Side-chain requirements for an antibody against a putative pterin-4-alpha-carbinolamine dehydratase

A largely helical surface that mixes charged side chains with small nonpolar ones poses a problem of balance: a binder must cover the hydrocarbon while finding partners for the polar groups it takes out of water. Here the surface belongs to the putative pterin-4-alpha-carbinolamine dehydratase of Koribacter versatilis, and the binder is an antibody Fv. All structures and binding outcomes are computed, and none has been measured.

Target sequence: MSKTLTDPELQTALGSLHGWAKNGIAIERKYEFKDFLEAMKFVNKVADAAEAAGHHPDIQIVYSRVTLQLTSHDSGGVTHRDIKMAGRLNEIHP

Starting Fv: VH: QVQLVQSGAEVKKPGASVKVSCKASGYTSTVNEINWVRQATGQGLEWMGWIFINFGLTGYAQKFQGRVTMTRNTSISTAYMELSSLRSEDTAVYYCARDRDGSLLYQFAYWGQGTTVTVSS VL: QSVLTQPPSVSAAPGQKVTISCSGSSSNIGRNYVSWYQQLPGTAPKLLIYDNNKRPSGIPDRFSGSKSGTSATLGITGLQTGDEADYYCGTYDKSTDEFGVFGGGTKLTVL

Predicted complex (target, then binder):
């Protein structure tokens, strides 16, 4: 199982990850869209990326707002896999 | 297209250190790590560890813990692998490698050309 | 000794079929995707199969992969002399947290 990041390592990585912040044992980013259809288009892009990567965020959709959370449950916290995925998701939606 | 270009061959004496570079170019997501894999003559592939160029995070194989240090220079998209306290059994070709685009599964689609390190007295 | 076990060598005539096995455990092949690499003499390895059975662009369909339980298999049909190479399986091992666990390699000779 992968090593969880120390708090200093996590803060350094988050400094390069626009929009992502620590939330408990996860990192999270919140998105707002013009309407529900635009939110769903984004969620479908996230789903495609998650399937291709073999690593899936928790996805919450409330109307036109989307919250993504990333953690490595096997490790009990944030690992380098979560950081890599967060960066990939920022390439999808800057 | 992604290219990984490594530094040239090295000849070292036992007890010395070697530092091999790997420059990434082309469309490379800044979030992909560079992996290091070595291969002694007539032997198999041996994973040594990874480094994220952008984040500076590293993970080392247990066998090399304490002898390997991976660093990077983000401005030139270059990763480095330094192996210390060299022995003759460290004679090998050292490769850098990178995961498939969009993958987190460490299935190495891109490989550098290899750097031969010879350790002899 | 390699965590993943491959036969040291296999051989067959041009046009024939070979399979190369890769045997692991529940902490590696059993829970994770398998990749295969071809290494031609004097060259870097090349990704041949990913996600157990998928081919990267440019890899002909005579190369195939499969996985069952804790074992994986690379299949090569229509053998050509240019297929003469070393072949490695690779995966992640959860018990050691190693991201590039490779088999010992299999030398394919085309006779």
């Amino acid at each position: 199982m992968s090593k969880t990041l120390t708090d200093p390592e996590l803060q350094t990585a988050l400094g390069s990850l626009h929009g992502w912040a620590k939330n408990g044992i996860a990192i999270e980013r919140k998105y707002e869209f013009k309407d529900f259809l635009e939110a769903m288009k984004f969620v479908n892009k996230v789903a495609d990326a998650a399937e291709a990567a073999g690593h899936h965020p928790d996805i919450q959709i409330v109307y036109s707002r989307v919250t993504l959370q990333l953690t490595s449950h096997d490790s009990g916290g944030v690992t380098h896999r979560d950081i890599k995925m967060a960066g990939r998701l920022n390439e999808i939606h800057p | 297209q992604v290219q990984l270009v490594q530094s040239g061959a090295e000849v070292k004496k036992p007890g010395a250190s070697v530092k091999v570079s790997c420059k990434a170019s082309g469309y490379t997501s800044t979030v992909n790590e560079i992996n290091w894999v070595r291969q002694a003559t007539g032997q198999g592939l041996e994973w040594m560890g990874w480094i994220f160029i952008n984040f500076g995070l590293t993970g080392y194989a247990q066998k090399f813990q304490g002898r390997v240090t991976m660093t990077r220079n983000t401005s030139i998209s270059t990763a480095y692998m330094e192996l210390s306290s060299l022995r003759s059994e460290d004679t090998a070709v050292y490769y850098c490698a990178r995961d498939r685009d969009g993958s987190l599964l460490y299935q190495f689609a891109y490989w550098g050309q290899g750097t031969t390190v010879t350790v002899s007295s | 000794q390699s965590v993943l076990t491959q036969p040291p060598s296999v051989s067959a005539a041009p046009g024939q079929k070979v399979t190369i096995s890769c045997s692991g455990s529940s902490s590696n092949i059993g829970r994770n995707y398998v990749s295969w690499y071809q290494q031609l003499p004097g060259t870097a390895p090349k990704l041949l199969i990913y996600d157990n059975n998928k081919r990267p662009s440019g890899i002909p369909d005579r190369f195939s992969g499969s996985k069952s339980g804790t074992s994986a298999t690379l299949g090569i049909t229509g053998l050509q002399t240019g297929d003469e190479a070393d072949y490695y399986c690779g995966t992640y091992d959860k018990s050691t947290d190693e991201f590039g666990v490779f088999g010992g390699g299999t030398k394919l000779t085309v006779l």

Numbering is sequential along each chain. Each design is built on and compared with the incumbent, the best variant so far, and its swaps are carried forward only where stated.

The first design carries heavy-chain Leu104Gln, and its predicted affinity is lower. Glutamine keeps the backbone hydrogen bond to target Ala53 and adds bonds to Arg81, but gives up leucine's packing on Met85. The salt bridge from heavy-chain Asp99 to target Lys84 also disappears, so the cost may lie partly in the surrounding loop.

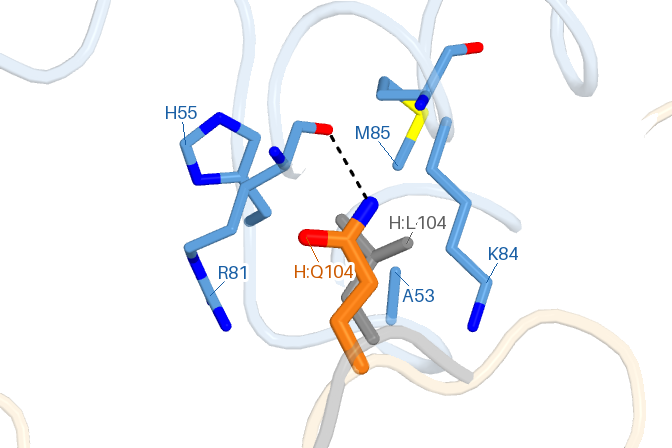
Heavy-chain Leu104Gln beside target Ala53, Arg81 and Met85, with the old side chain gray, the new one orange and target residues blue. Dashes in these pictures mark polar contacts in a single prediction; some don't hold up in repeat predictions, and the text doesn't count them.

Heavy-chain Glu33Gln leaves predicted affinity essentially unchanged. A hydrogen bond and packing replace the salt bridge to target Lys84, suggesting that a neutral polar partner suffices here.

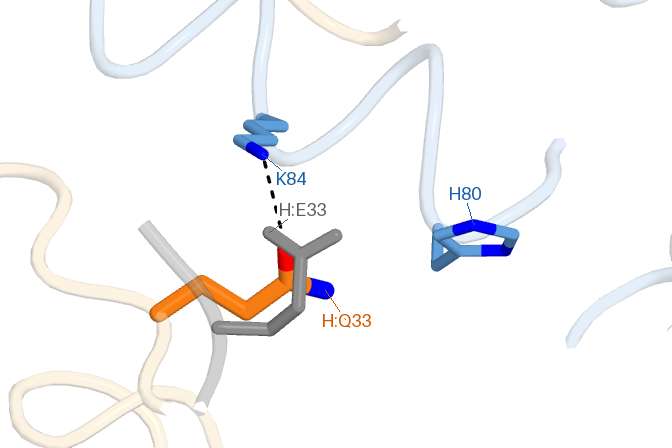
Heavy-chain Glu33Gln with target His80 and Lys84.

The heavy-chain swap Trp50Lys is strongly disfavored by the calculation. Tryptophan rests against target His80, whereas the lysine variant has no reliable binding mode. A flexible cation is probably a poor substitute for a broad aromatic face.

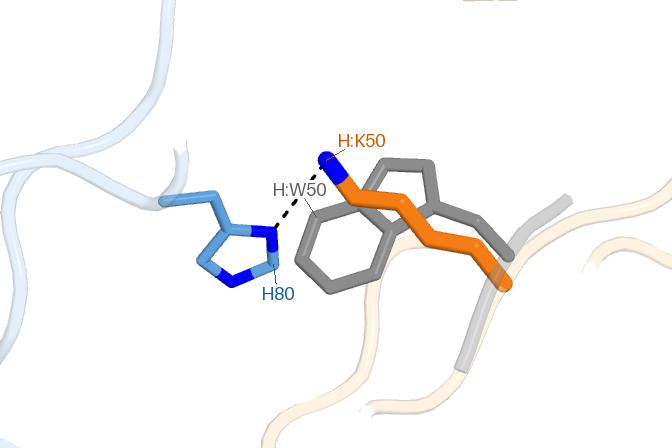
Heavy-chain Trp50Lys with target His80.

Combining heavy-chain Ser29Lys, Trp50Leu, Phe52Lys and Ser103Phe has a large negative predicted effect. The original residues engage target Glu91, His80 and Lys84, and the variant cannot be placed with confidence. Losing the aromatic rings around His80 is a plausible cause, but no swap is isolated.

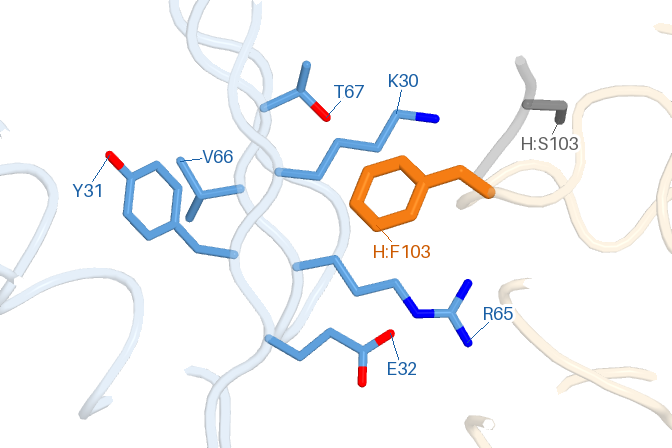
Heavy-chain Ser103Phe near target Lys30, Tyr31 and Arg65, with the old binder laid onto the new pose.

With light-chain Phe99Pro, the predicted effect is neutral. Packing on target His80 is lost, while the first heavy-chain loop gains contacts with target Arg88. This ring appears dispensable.

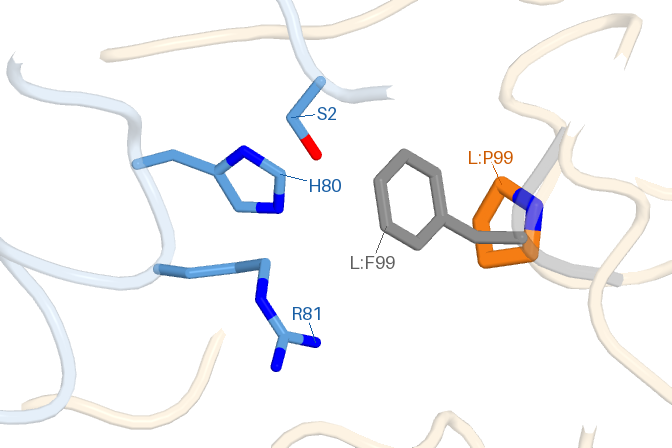
Light-chain Phe99Pro with target Ser2, His80 and Arg81.

Heavy-chain Asp99Glu is predicted to destabilize the complex. Both acids pair with target Lys84, so charge is not the explanation. Packing on target Leu5 and Met1 is lost elsewhere as contacts with Arg88 appear, hinting that the longer side chain reseats the binder.

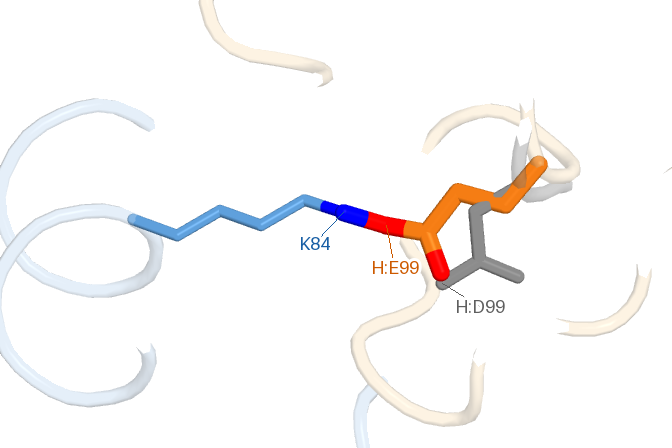
Heavy-chain Asp99Glu with target Lys84.

A design joining heavy-chain Phe55Gln, Leu104Tyr and Leu105Glu with light-chain Tyr92Leu is neither favored nor disfavored by the calculation. In a shifted pose, the glutamine retains packing on target Ala13 and Ile83 and hydrogen-bonds to Ser16. The new tyrosine covers target Ala53, Lys84 and Met85, exchanging the backbone bond to Ala53 for a bond to the Lys84 backbone. The other swapped residues make little or no contact.

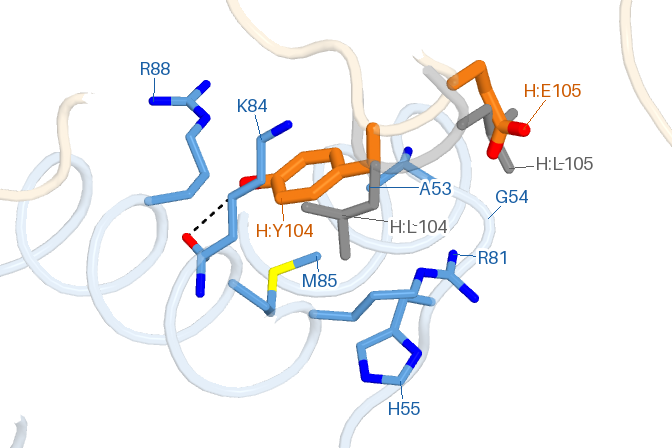
Heavy-chain Leu104Tyr and Leu105Glu with target Ala53, Arg81, Lys84 and Met85.

Predicted affinity is far lower for heavy-chain Leu104Glu. Leucine lies among target Ala53, His55, Lys84 and Met85, and no dependable pose emerges with glutamate. The likely penalty is stripping water from a carboxylate in this close-packed setting.

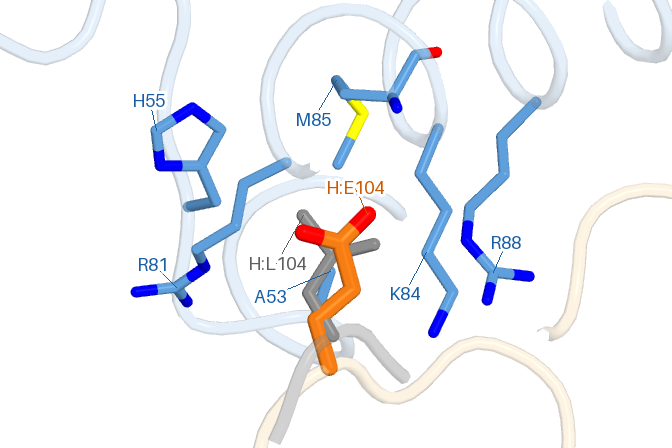
Heavy-chain Leu104Glu with target Ala53, His55, Lys84 and Met85.

Heavy-chain Leu57Tyr makes little difference to predicted affinity. Tyrosine keeps the contacts with target Leu5 and Glu9 and reaches His80. Heavy-chain Phe55 meanwhile withdraws from target Ser16 and Leu17, which may offset the gain.

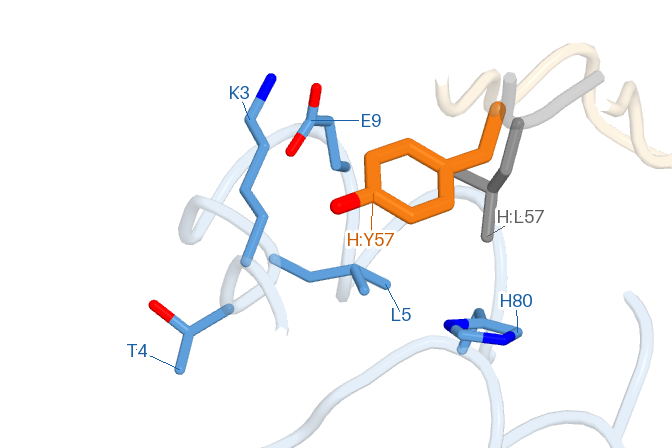
Heavy-chain Leu57Tyr with target Leu5, Glu9 and His80.

Together, heavy-chain Val31Asp, Asn54His, Asp99Glu and Gly102Val are predicted to destabilize the complex severely. The new pose is too uncertain to interpret. Asp99Glu is already unfavorable alone, and valine may crowd the place where glycine skirts target Ala52 and Ala53, but the blame cannot be apportioned.

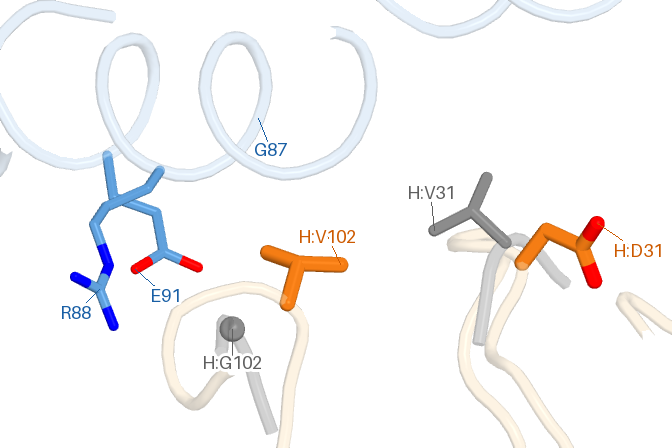
Heavy-chain Gly102Val and Val31Asp with target Gly87, Arg88 and Glu91, the old binder laid onto the new pose.

Heavy-chain Val31Ile, Ser103Asp and Leu104Ile, combined with light-chain Phe99Pro, have no appreciable predicted effect. The binder shifts, and heavy-chain Ile104 still lies against target Ala53, Lys84 and Met85, although it and its swapped neighbor lose their backbone hydrogen bonds. New bonds from heavy-chain Thr30 and Glu33 to target Ser16 and His80, respectively, may compensate.

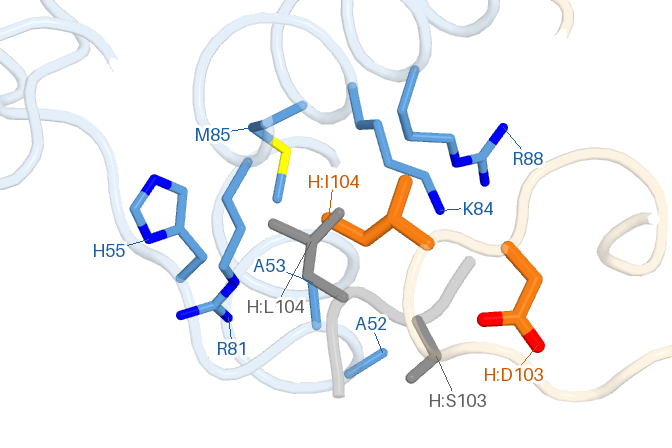
Heavy-chain Leu104Ile and Ser103Asp with target Ala53, Lys84 and Met85.

For heavy-chain Val31Tyr, predicted affinity stays level. The ring extends valine's contact with target Gly87 to Glu91, so there seems to be room for bulk but little reward for it.

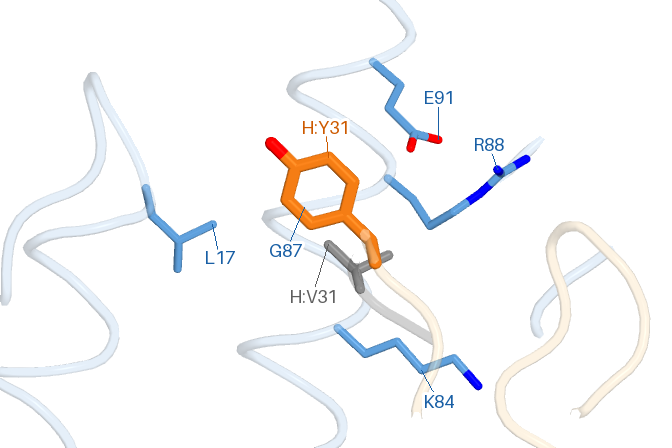
Heavy-chain Val31Tyr with target Gly87, Arg88 and Glu91.

Heavy-chain Ser103Trp is about neutral in the calculation. The indole adds packing on target Ala52, and the hydrogen bond to Lys84 persists, presumably because the binder makes it through its backbone.

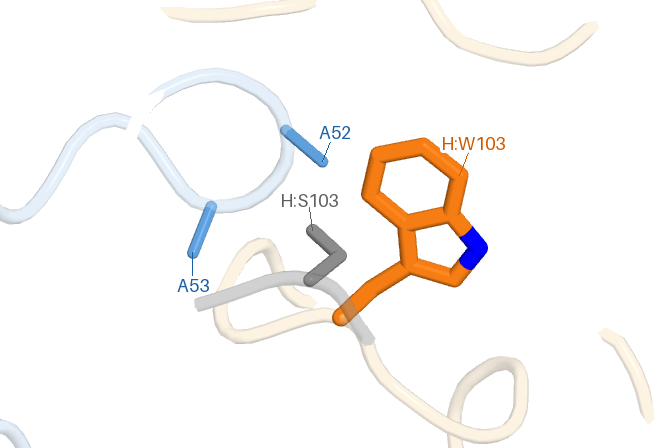
Heavy-chain Ser103Trp with target Ala52 and Ala53.

The heavy-chain swap Leu105Arg is strongly favored by the calculation, and this design becomes the incumbent. Leucine only grazes target Ala53 and Arg81, whereas arginine hydrogen-bonds to the backbone of Glu51. Its length and donor-rich tip suit a backbone carbonyl, which probably explains much of the gain. A backbone bond from heavy-chain Asn54 to target Ser16 also appears.

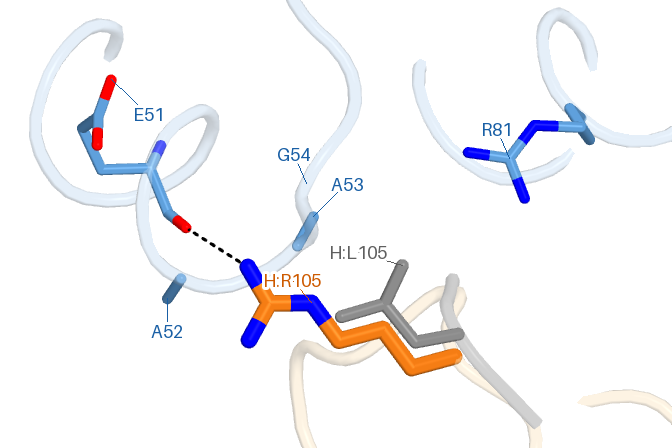
Heavy-chain Leu105Arg with target Glu51, Ala53 and Arg81.

Light-chain Asp97Leu lowers predicted affinity sharply. Leucine lies along target Met1, Ser2 and Lys3 but cannot reproduce aspartate's hydrogen bond to Ser2, and light-chain Lys94 loses its backbone bond to target Met1. Holding the target's amino terminus seems to take polar contacts as well as packing.

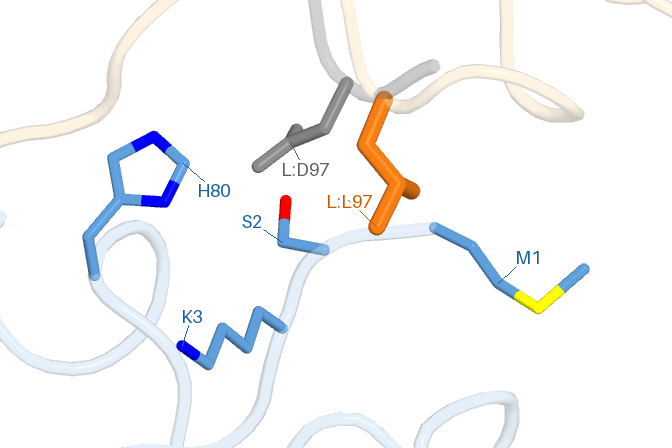
Light-chain Asp97Leu with target Met1, Ser2 and Lys3.

Heavy-chain Leu104Gln, now beside heavy-chain Arg105, has a slightly positive predicted effect and is carried forward. Glutamine again trades packing on target Met85 for a hydrogen bond to the Arg81 backbone. This time no loss of the heavy-chain Asp99 salt bridge accompanies it, which may explain why the same swap fares differently.

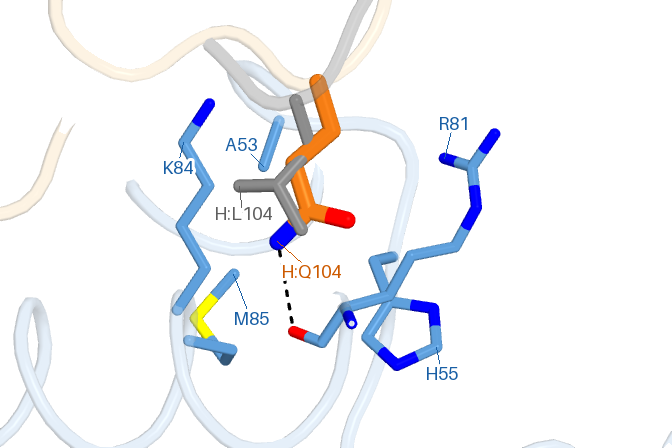
Heavy-chain Leu104Gln with target Ala53, His55, Arg81 and Met85.

With heavy-chain Asp101Glu, predicted affinity hardly moves. Neither acid makes a lasting contact with the target, consistent with that indifference.

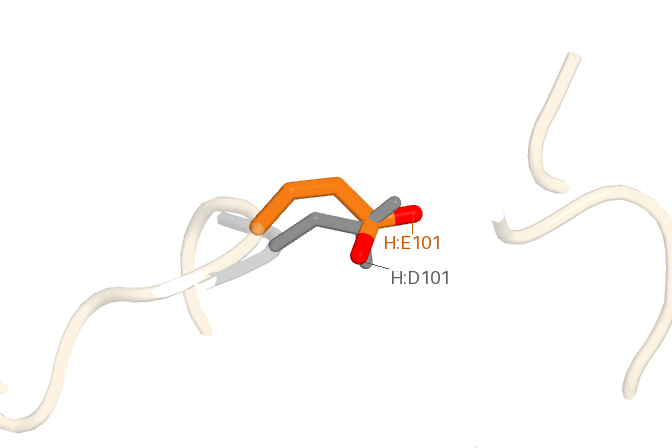
Heavy-chain Asp101Glu, with no target residue near enough to draw.

Heavy-chain Arg105Met is disfavored by the calculation. Methionine settles against target His80 and Arg81, but the bond to Glu51 is gone, as is the one between heavy-chain Ser103 and target Lys84. This supports the inference that arginine's polar tip matters more than length alone.

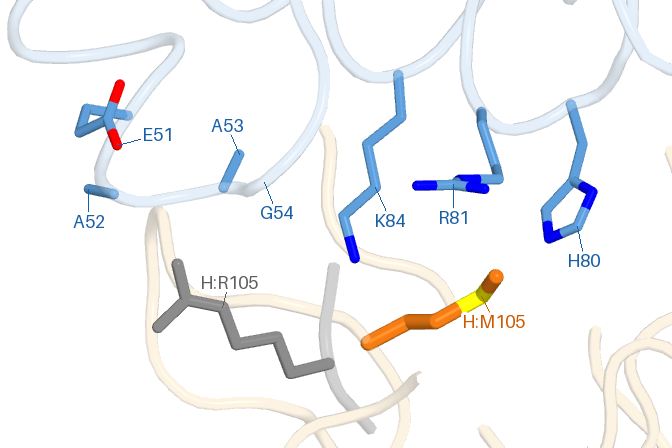
Heavy-chain Arg105Met with target Glu51, His80 and Arg81.

A design joining heavy-chain Asn54Lys with light-chain Lys94Ser, Ser95Val and Phe99Pro is predicted to stabilize the complex slightly, and becomes the incumbent. Light-chain Ser94 keeps the backbone bond to target Met1 but lacks the salt bridge to Asp74. The proline gives up contact with target His80 while heavy-chain Leu57 gains it, and the other swapped residues remain peripheral. These contacts do not clearly explain the gain, and no single swap can be credited.

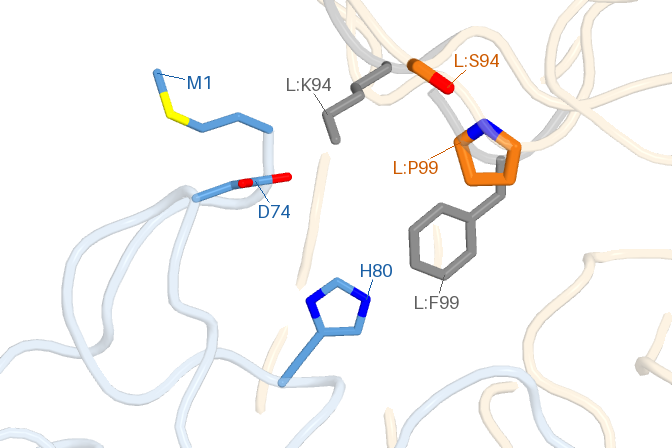
Light-chain Lys94Ser and Phe99Pro with target Met1, Asp74 and His80.

This design is the best overall, with a confidently modelled interface and far higher predicted affinity than the start. It carries heavy-chain Asn54Lys, Leu104Gln and Leu105Arg, and light-chain Lys94Ser, Ser95Val and Phe99Pro.

Final Fv: VH: QVQLVQSGAEVKKPGASVKVSCKASGYTSTVNEINWVRQATGQGLEWMGWIFIKFGLTGYAQKFQGRVTMTRNTSISTAYMELSSLRSEDTAVYYCARDRDGSQRYQFAYWGQGTTVTVSS VL: QSVLTQPPSVSAAPGQKVTISCSGSSSNIGRNYVSWYQQLPGTAPKLLIYDNNKRPSGIPDRFSGSKSGTSATLGITGLQTGDEADYYCGTYDSVTDEPGVFGGGTKLTVL

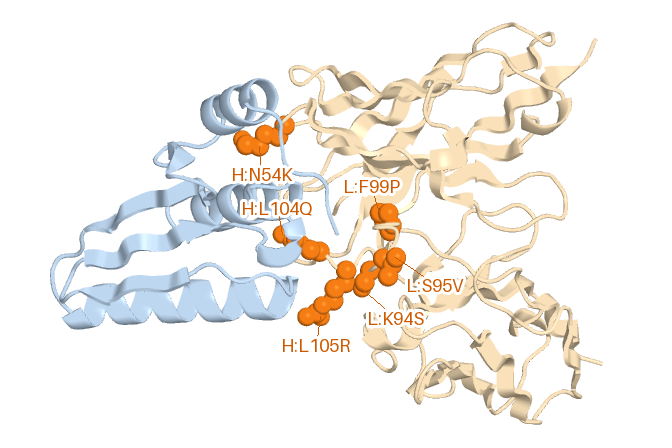
The whole final complex, with the target pale blue, the binder pale orange and side chains that differ from the start as orange spheres.

The predictions favor a binder that surrounds target His80 and Lys84 and hydrogen-bonds to the nearby backbone. Heavy-chain Trp50 and Phe52 supply aromatic packing on that histidine, and Tyr106 a hydrogen bond. The lysine pairs with heavy-chain Asp99, where the shorter acid is preferred, and Glu33, where an amide also serves. Heavy-chain position 105 does best with arginine reaching the backbone of target Glu51. Heavy-chain position 104 suits an uncharged side chain that packs, with glutamine slightly ahead of leucine only once that arginine is present. At the target's amino terminus, the preference is for the hydrogen bonding of light-chain Asp97.

Extra bulk at heavy-chain positions 31, 57 and 103 brings no predicted benefit. The calculations argue against lysine at heavy-chain position 50, glutamate at heavy-chain position 99 or 104, and nonpolar replacements for heavy-chain Arg105 or light-chain Asp97, even when these add packing.